# Designing a minibinder against a ComF family protein

The target is a ComF family protein, or possibly one domain of it, from an unclassified Butyrivibrio.

Target sequence: MRRQGTILTGGFGIFRYRSISGSIYRFKYSGRREYADFYAKAARDYLEEIICSMNADAIIPVPMYKKKQRKRGYNQAETFARALGKEFDIPVRNDIVSRVRDTVPMKLLDASQRRSNLKKAFNISKNDVEFKCIILVDDIYTTGSTIDELAREFRRHGVKRVFFVTLAIGQVV

Starting binder sequence: EEEEEEEERFLKLARLANIIADFIFEILLKHELTEEERERLKRLVRGFFRWLMKNLPSISIDEARRRFQEMMERFLRERQ

This is the structural model for those sequences.
């Protein structure tokens, strides 16, 4: 079965979700930039060859729905994406995709429900997207997640290679 | 055709990267490594990825995983 070219070219999470959920929780809900810098530096120290081999034109953080998140501080995916962009000198573009609908928390859905729910949630800018290769960044990846749907939308807009890098990864088959 | 081989190599590398990153960060979180041990770990992992780039796609994911696991287990034994 051909996997490449339909949705995602490839990607990885830095941690298994169940092993580190406490650390991700602190990062996700405390707003600690130190965790994002630590993880990006560790990615530079240990995963540089893989990330550089992607030859990515841009890093795209997955947007959060709640536009009022600015009252709470920031988008965790954007914080991690910017730390990665700094370490690898890759432009971060948070202006291309937006989330326009609040959805049921992803951890409460199975993979099929997650994919269906997220299809209704994103707008991609109609700007001339000239990227051939991008890295999607979020806090966690699971099959059928936000990343899969965004990858599909970017592929429709002409992006040839879509990778992901997340802090954590759940079950991936 | 050359692009297809390159993408197959990247796909295998990405799957292995997840497995490798999980081992590395579990070590970093569970053990208090000295700076010298961190540098040695970094060199071992970079060398392993370079070996992977030369041997993919011919080496299986399972074989690469076993070799990496053995390398990490030896690293942990040698620090004692």
């Amino acid at each position: 079965m051909r996997r490449q070219g339909t949705i995602l070219t490839g990607g990885f999470g830095i941690f298994r979700y169940r092993s580190i959920s406490g650390s991700i929780y602190r990062f996700k809900y405390s707003g600690r930039r130190e965790y994002a810098d630590f993880y990006a530096k560790a990615a530079r120290d240990y995963l540089e060859e893989i990330i550089c081999s992607m030859n990515a034109d841009a890093i795209i953080p997955v947007p959060m729905y709640k536009k009022k998140q600015r009252k709470r501080g920031y988008n965790q995916a954007e914080t991690f994406a910017r730390a990665l962009g700094k370490e690898f000198d890759i432009p971060v573009r948070n202006d291309i995709v937006s989330r326009v609908r609040d959805t049921v928390p992803m951890k409460l859905l199975d993979a099929s429900q997650r994919r269906s729910n997220l299809k209704k949630a994103f707008n991609i800018s109609k700007n001339d997207v000239e990227f051939k290769c991008i890295i999607l960044v979020d806090d966690i990846y699971t099959t059928g997640s936000t990343i899969d749907e965004l990858a599909r939308e970017f592929r429709r807009h002409g992006v040839k290679r879509v990778f992901f890098v997340t802090l954590a990864i759940g079950q991936v088959v | 055709e050359e692009e297809e081989e390159e993408e197959e190599r990247f796909l295998k590398l990405a799957r292995l990267a997840n497995i490798i990153a999980d081992f590395i960060f579990e070590i970093l979180l569970k053990h208090e490594l000295t700076e010298e041990e961190r540098e040695r770990l970094k060199r071992l992992v970079r060398g392993f990825f370079r070996w992977l780039m030369k041997n993919l796609p011919s080496i299986s994911i399972d074989e690469a995983r076993r070799r990496f696991q053995e390398m990490m287990e030896r690293f942990l034994r040698e620090r004692q």

All structures and binding effects described here are computed, so however plausible they look, they are predictions and not measurements.

1. The first candidate makes three mutations in the starting binder: E to R at position 7 and L to E at 13, both in helix 1, and K to R at 42 in helix 2. E7 has no lasting contact, L13 rests against target I50, and K42 packs against target D45 and forms a salt bridge with it. In summary, predicted binding moves downward. R7 only grazes target L8, E13 loses touch with I50, and R42 stays beside D45 without the salt bridge. Trading a hydrophobic contact for a charge at 13 is a plausible cause, though the mutations are not tested separately. The starting design remains the template, the best design so far.

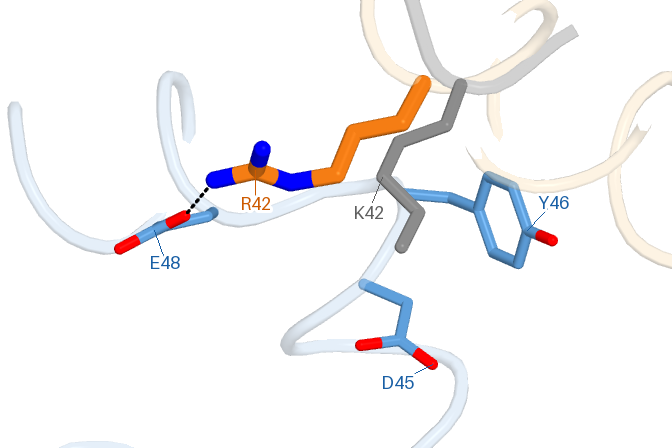
K to R at binder position 42 near target D45, Y46 and E48, with the old side chain in gray, the new one in orange and target residues in blue. Each close-up shows one of several predicted models, with close polar atoms joined by dashes; only those that persist from model to model count as bonds in the text.

2. Next, F to L at position 25 accompanies K to R at 42. The ring of F25, in helix 1, lies against target I14, F15 and A42, while K42 pairs with target D45. Following these mutations, the binder is predicted to hold the target less tightly. R42 keeps the salt bridge this time, but L25 reaches only F15. Leucine is probably too small to span this hydrophobic patch. The template is unchanged.

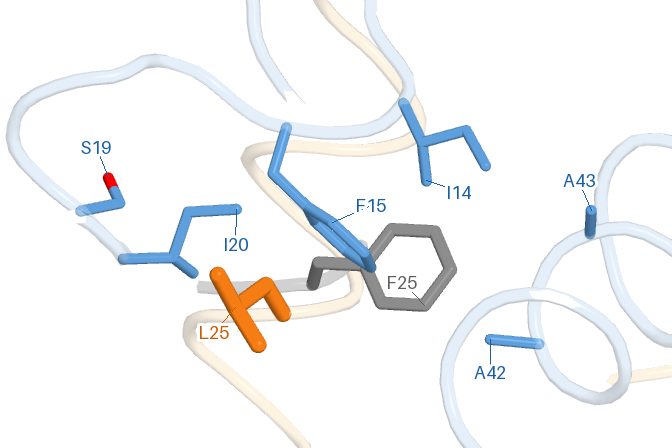
F to L at binder position 25, with target I14, F15, S19, I20, A42 and A43.

3. This candidate combines F to T at position 10 with L to W at 13. In the template, F10 contacts target S53 and F163, and L13 contacts target I50. The computed effect on binding is about neutral. The binder shifts its pose: T10 touches target T9, W13 covers both I50 and F163, and binder R46 loses its salt bridge to target E48. The tryptophan may compensate for the missing phenylalanine by taking over F163. Neither mutation is kept.

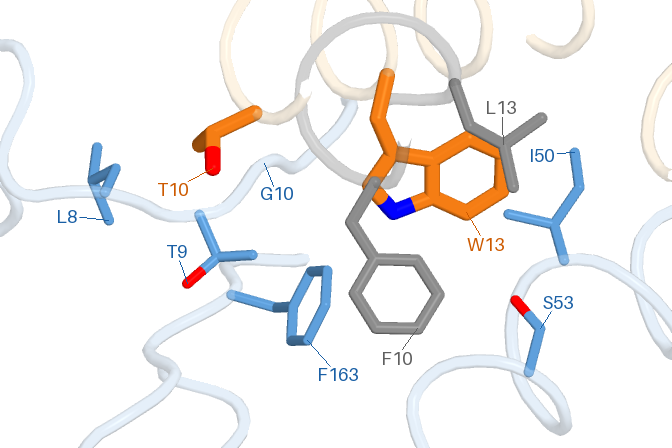
F to T at binder position 10 and L to W at 13, with the old binder laid onto the new pose beside target L8, T9, G10, I50, S53 and F163.

4. Helix 1 now takes A to G at position 14 and D to E at 22. A14 sits against target G11. D22 engages target R16 through packing, a salt bridge and a hydrogen bond to its backbone. The pair seems to enhance predicted affinity. G14 only brushes G11 and F12. E22 lacks the salt bridge, but it lies along target F15 and R16, hydrogen bonds to S19, and makes a backbone-to-backbone hydrogen bond with I14. Elsewhere, binder E6 pairs with target R161, and binder L29 meets target F38. The longer glutamate may suit this loop, and glycine may let the helix settle differently, but their shares cannot be separated. This candidate becomes the template.

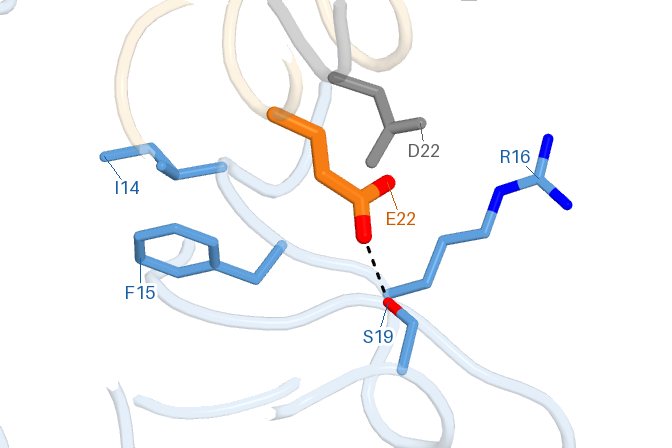
D to E at binder position 22, with target I14, F15, R16 and S19.

5. The mutations here are N to T at position 18, I to V at 24 and K to I at 42. N18 hydrogen bonds to the backbone of target G13. I24 and K42 both touch target Y46, and K42 also packs and pairs with D45. In summary, modelled binding hardly moves. T18 preserves the hydrogen bond, V24 still reaches Y46, and I42 lies against D45 and Y46. The salt bridge from 42 therefore looks dispensable, perhaps because exposed ion pairs must compete with water. The template stands.

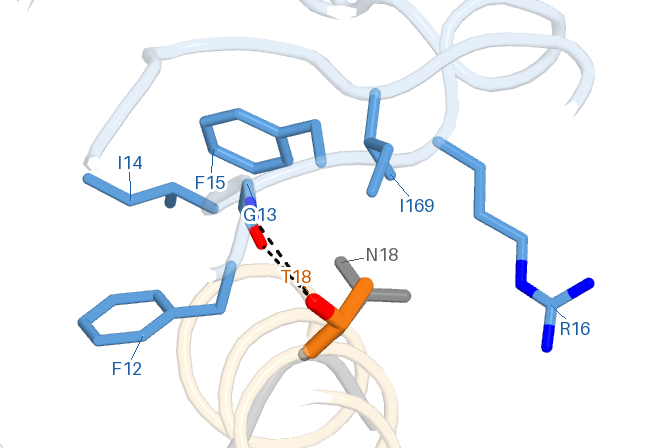
N to T at binder position 18, with target F12, G13, I14, F15, R16 and I169.

6. Two aromatic residues enter helix 1, through L to F at position 13 and A to Y at 17. L13 leans on target I50, and A17 on target F12. Following these mutations, the binder is expected to bind less tightly. F13 finds no stable contact, Y17 touches only the F12 that alanine already reached, and binder A21 loses target L47. The added bulk may keep the helix from seating well. Size at 13 alone is a poor explanation, since tryptophan was accommodated there alongside T10. Both mutations are dropped.

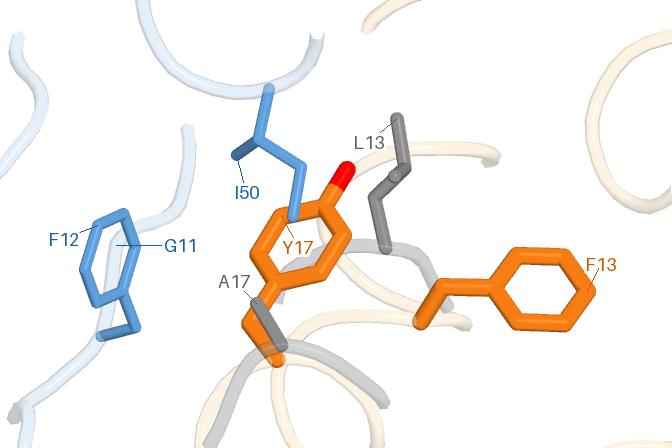
A to Y at binder position 17 and L to F at 13, with target G11, F12 and I50.

7. This candidate carries F to L at position 10, A to S at 17 and, in helix 2, M to D at 53. F10 rests on target S53 and F163, A17 touches target F12, and M53 skims target E49 and S53. The predicted effect on binding is negative. The pose shifts, L10 loses F163, and D53 makes no lasting contact, although S17 gains a hydrogen bond to the backbone of target G11. Unlike in candidate 3, no tryptophan takes over F163, which may explain the decline. A negative charge introduced near E49 could also contribute. The template is retained.

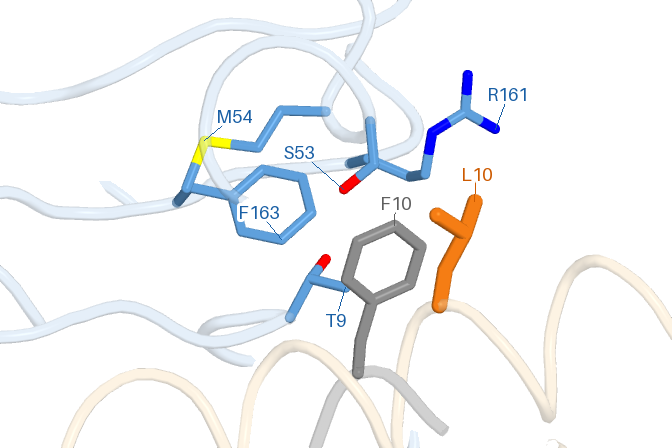
F to L at binder position 10, with target T9, S53, M54, R161 and F163.

8. Now come L to F at position 29 in helix 1 and L to H at 41 in helix 2. L29 nestles among target I24, F27 and F38, while L41 lies against target Y46. These mutations seem to diminish computed affinity. Of the old partners, F29 keeps only F38, and binder F25 loses its own contact with that residue. H41 stays against Y46 and adds a hydrogen bond. A rigid ring at 29 may fit less well than branched leucine, at a cost that the new bond does not repay. Neither mutation is carried forward.

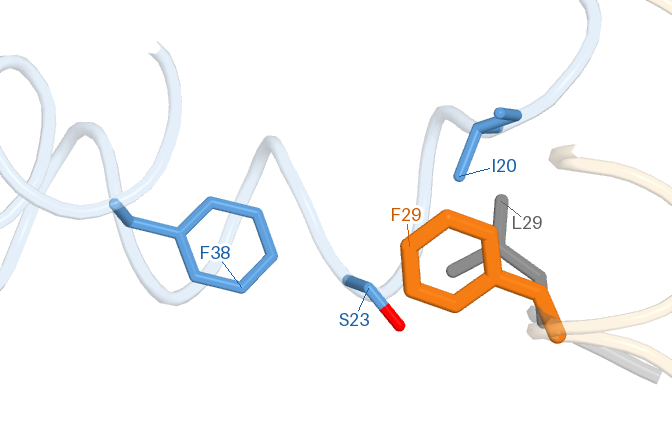
L to F at binder position 29, with the old binder laid onto the new pose beside target I20, S23 and F38.

9. E to Y at position 6 is paired with I to S at 24. E6 forms a salt bridge with target R161, and I24 packs against target Y46. In summary, predicted binding moves sharply downward. Y6 lies against target T9 and R161 but cannot form an ion pair, and S24 scarcely reaches Y46. Binder E22 also loses its hydrogen bond to target S19. Since valine was tolerated at 24, that position probably needs a nonpolar surface against the tyrosine ring, though the mutation at 6 may share the blame. The template stays.

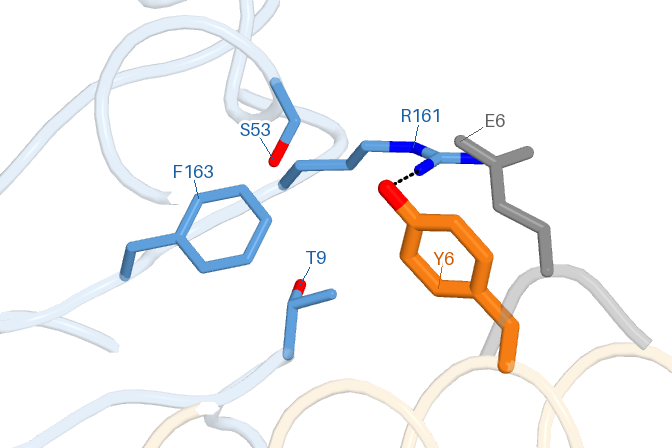
E to Y at binder position 6, with target T9, S53, R161 and F163.

10. The next mutations are E to S at position 22, L to G at 28 and R to I at 46. E22 holds the target loop from I14 to S19, and L28, in helix 1, contacts target F38 and Y46. R46, in helix 2, hydrogen bonds to the backbone of target D45 and pairs with E48, despite lying near the like-charged R44. Following these mutations, the binder is predicted to bind far less tightly. No reliable placement on the target emerges, so there are no new contacts to interpret. Removing several anchors at once is a likely cause, and the candidate is discarded.

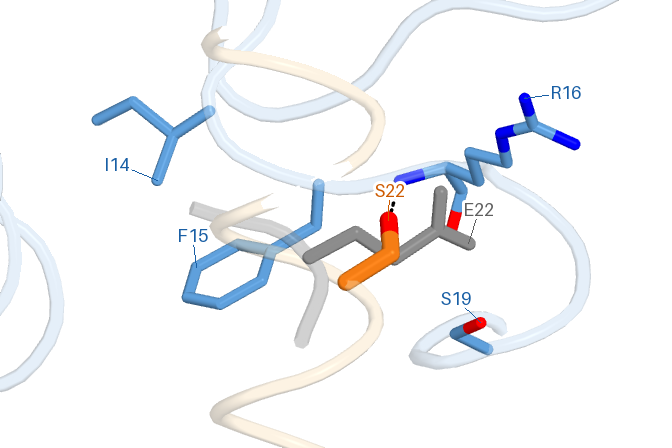
E to S at binder position 22, with target I14, F15, R16 and S19.

11. Two of those positions change again, with L to F at 28 and R to W at 46. As before, L28 touches target F38 and Y46, and R46 engages target D45 and E48. The modelled effect on binding is strongly negative. F28 keeps the partners of leucine, but neighboring binder L29 loses F38. W46 retains the backbone hydrogen bond to D45 and gives up the salt bridge. This acidic stretch may prefer arginine, although candidate 3 lost the same bridge without a net penalty, so crowding by the new rings may matter too. The template is unchanged.

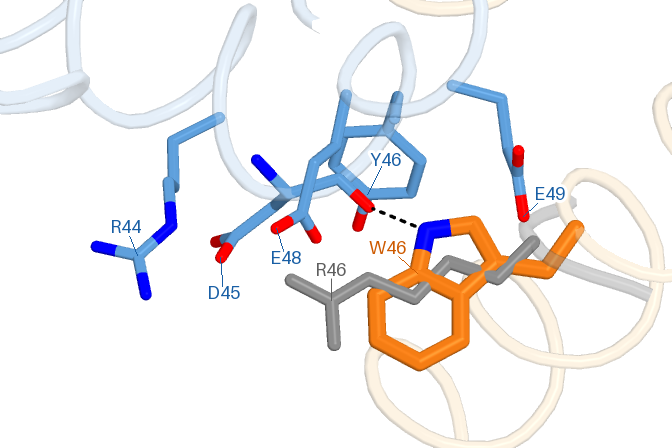
R to W at binder position 46, with target R44, D45, Y46, E48 and E49.

12. This candidate joins F to W at position 10 with N to T at 18. F10 contacts target S53 and F163, and N18 hydrogen bonds to the backbone of target G13. The combination seems to enhance predicted affinity. W10 keeps both partners and extends to target T9 and M54, while T18 keeps the hydrogen bond and also packs against G13. Binder E6 loses its salt bridge to target R161, which suggests that this bridge is not essential. The broader ring is the likelier source of the gain, since T18 was part of a neutral set in candidate 5, but neither mutation is isolated. This becomes the new template.

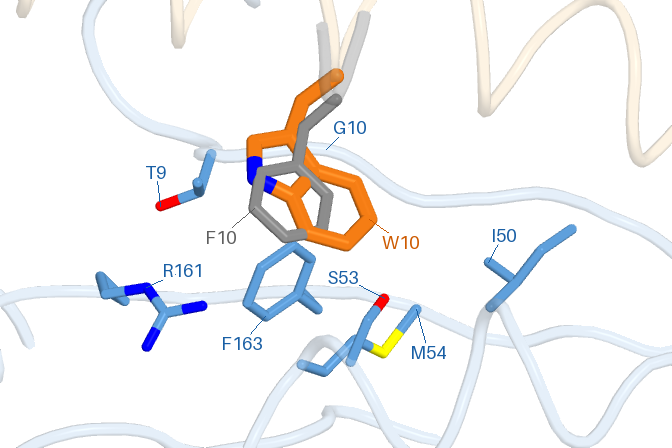
F to W at binder position 10, with target T9, G10, I50, S53, M54, R161 and F163.

13. Here the mutations are A to M at position 21, L to E at 28 and K to I at 42. A21, in helix 1, touches target I14 and L47, and L28 touches target F38 and Y46. K42 lies against target D45 and Y46, with a salt bridge to D45. In summary, computed binding moves upward. M21 reaches Y46 and L47, E28 exchanges hydrophobic packing for a hydrogen bond to Y46, and I42 keeps the packing of lysine. All three meet the same tyrosine, so the gain may come from giving it nonpolar neighbors together with a polar partner. They are carried forward together as the template.

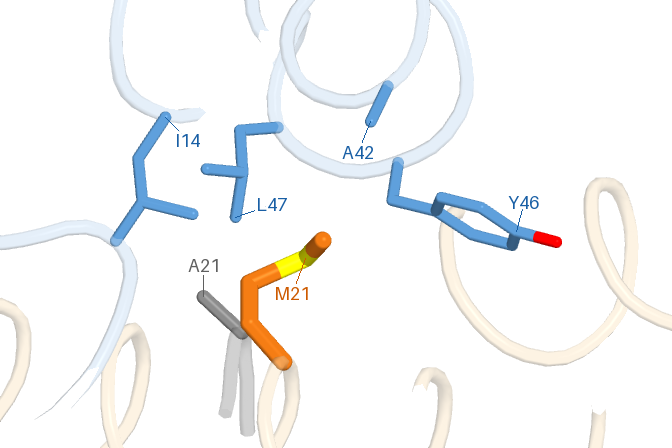
A to M at binder position 21, with target I14, A42, Y46 and L47.

14. L to R at position 11 comes with R to K at 38. L11 has no persistent target contact, while R38, in helix 2, forms a salt bridge with target D45. Following these mutations, the binder is expected to bind about as tightly as the template. R11 also stays clear of the target, and K38 loses the bridge and just grazes target Y46. Once more, an ion pair with D45 appears to add little. The mutations are not kept.

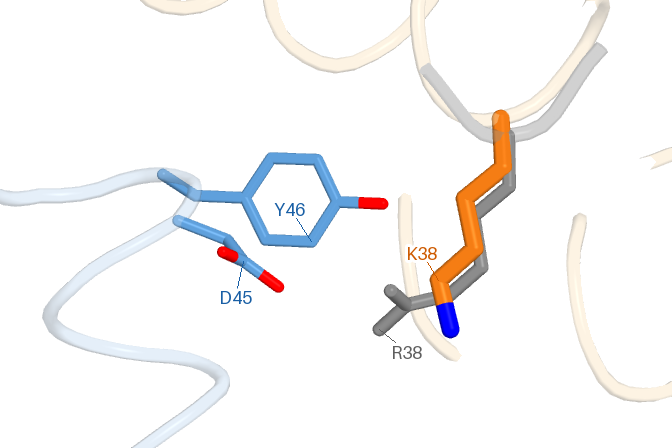
R to K at binder position 38, with target D45 and Y46.

15. Helix 2 takes F to V at position 49 and M to L at 53. F49 rests against target L47 and I50, and M53 against target E49. The predicted effect on binding is roughly neutral. V49 keeps I50 but not L47, and L53 still touches E49. Meanwhile, binder A17 gains target L47 and binder M21 gains target A42, so helix 1 may make up for the smaller side chain. The template stands.

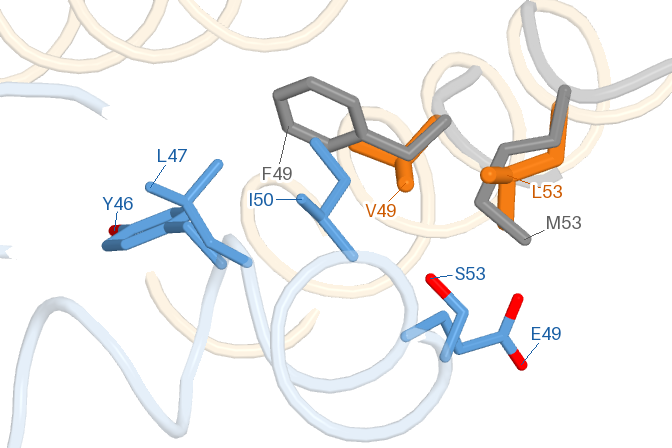
F to V at binder position 49 and M to L at 53, with target Y46, L47, E49, I50 and S53.

The best design overall is candidate 13, which has a confidently modelled interface and is predicted to bind far better than the starting design. It carries F to W at position 10, A to G at 14, N to T at 18, A to M at 21, D to E at 22, L to E at 28 and K to I at 42.

Final binder sequence: EEEEEEEERWLKLGRLATIIMEFIFEIELKHELTEEERERLIRLVRGFFRWLMKNLPSISIDEARRRFQEMMERFLRERQ

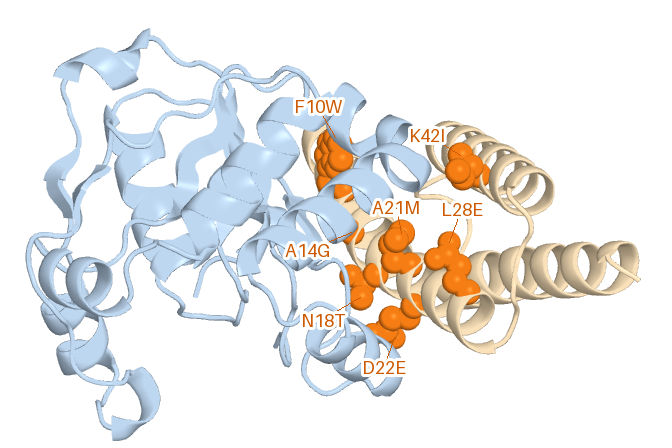
The whole final complex, with the target in pale blue, the binder in pale orange and the side chains that differ from the start as orange spheres.

What does this target want from a binder? Along helix 1, the predictions favor a broad aromatic at 10 against target M54 and F163, leucine at 13 against I50, a small residue at 17 beside F12, phenylalanine at 25 against I14, F38 and A42, and leucine at 29. They favor holding the target loop from G13 to S19 with hydrogen bonds from threonine at 18 and glutamate at 22. Target Y46 is the hub, best surrounded by nonpolar side chains at binder positions 21, 24, 41, 42 and 45, with a hydrogen bond from glutamate at 28. In helix 2, arginine at 46 is favored beside target D45 and E48.

Binder positions 11, 38, 49 and 53 tolerate the swaps in candidates 14 and 15, and salt bridges to target D45 appear optional. The predictions argue against shrinking 10 or 25 without replacing their contacts, putting charge at 13 or serine at 24, adding rings at 17, 28 or 29, and replacing arginine at 46 with a hydrophobic residue. Since every candidate changed several positions together, each of these preferences is an inference.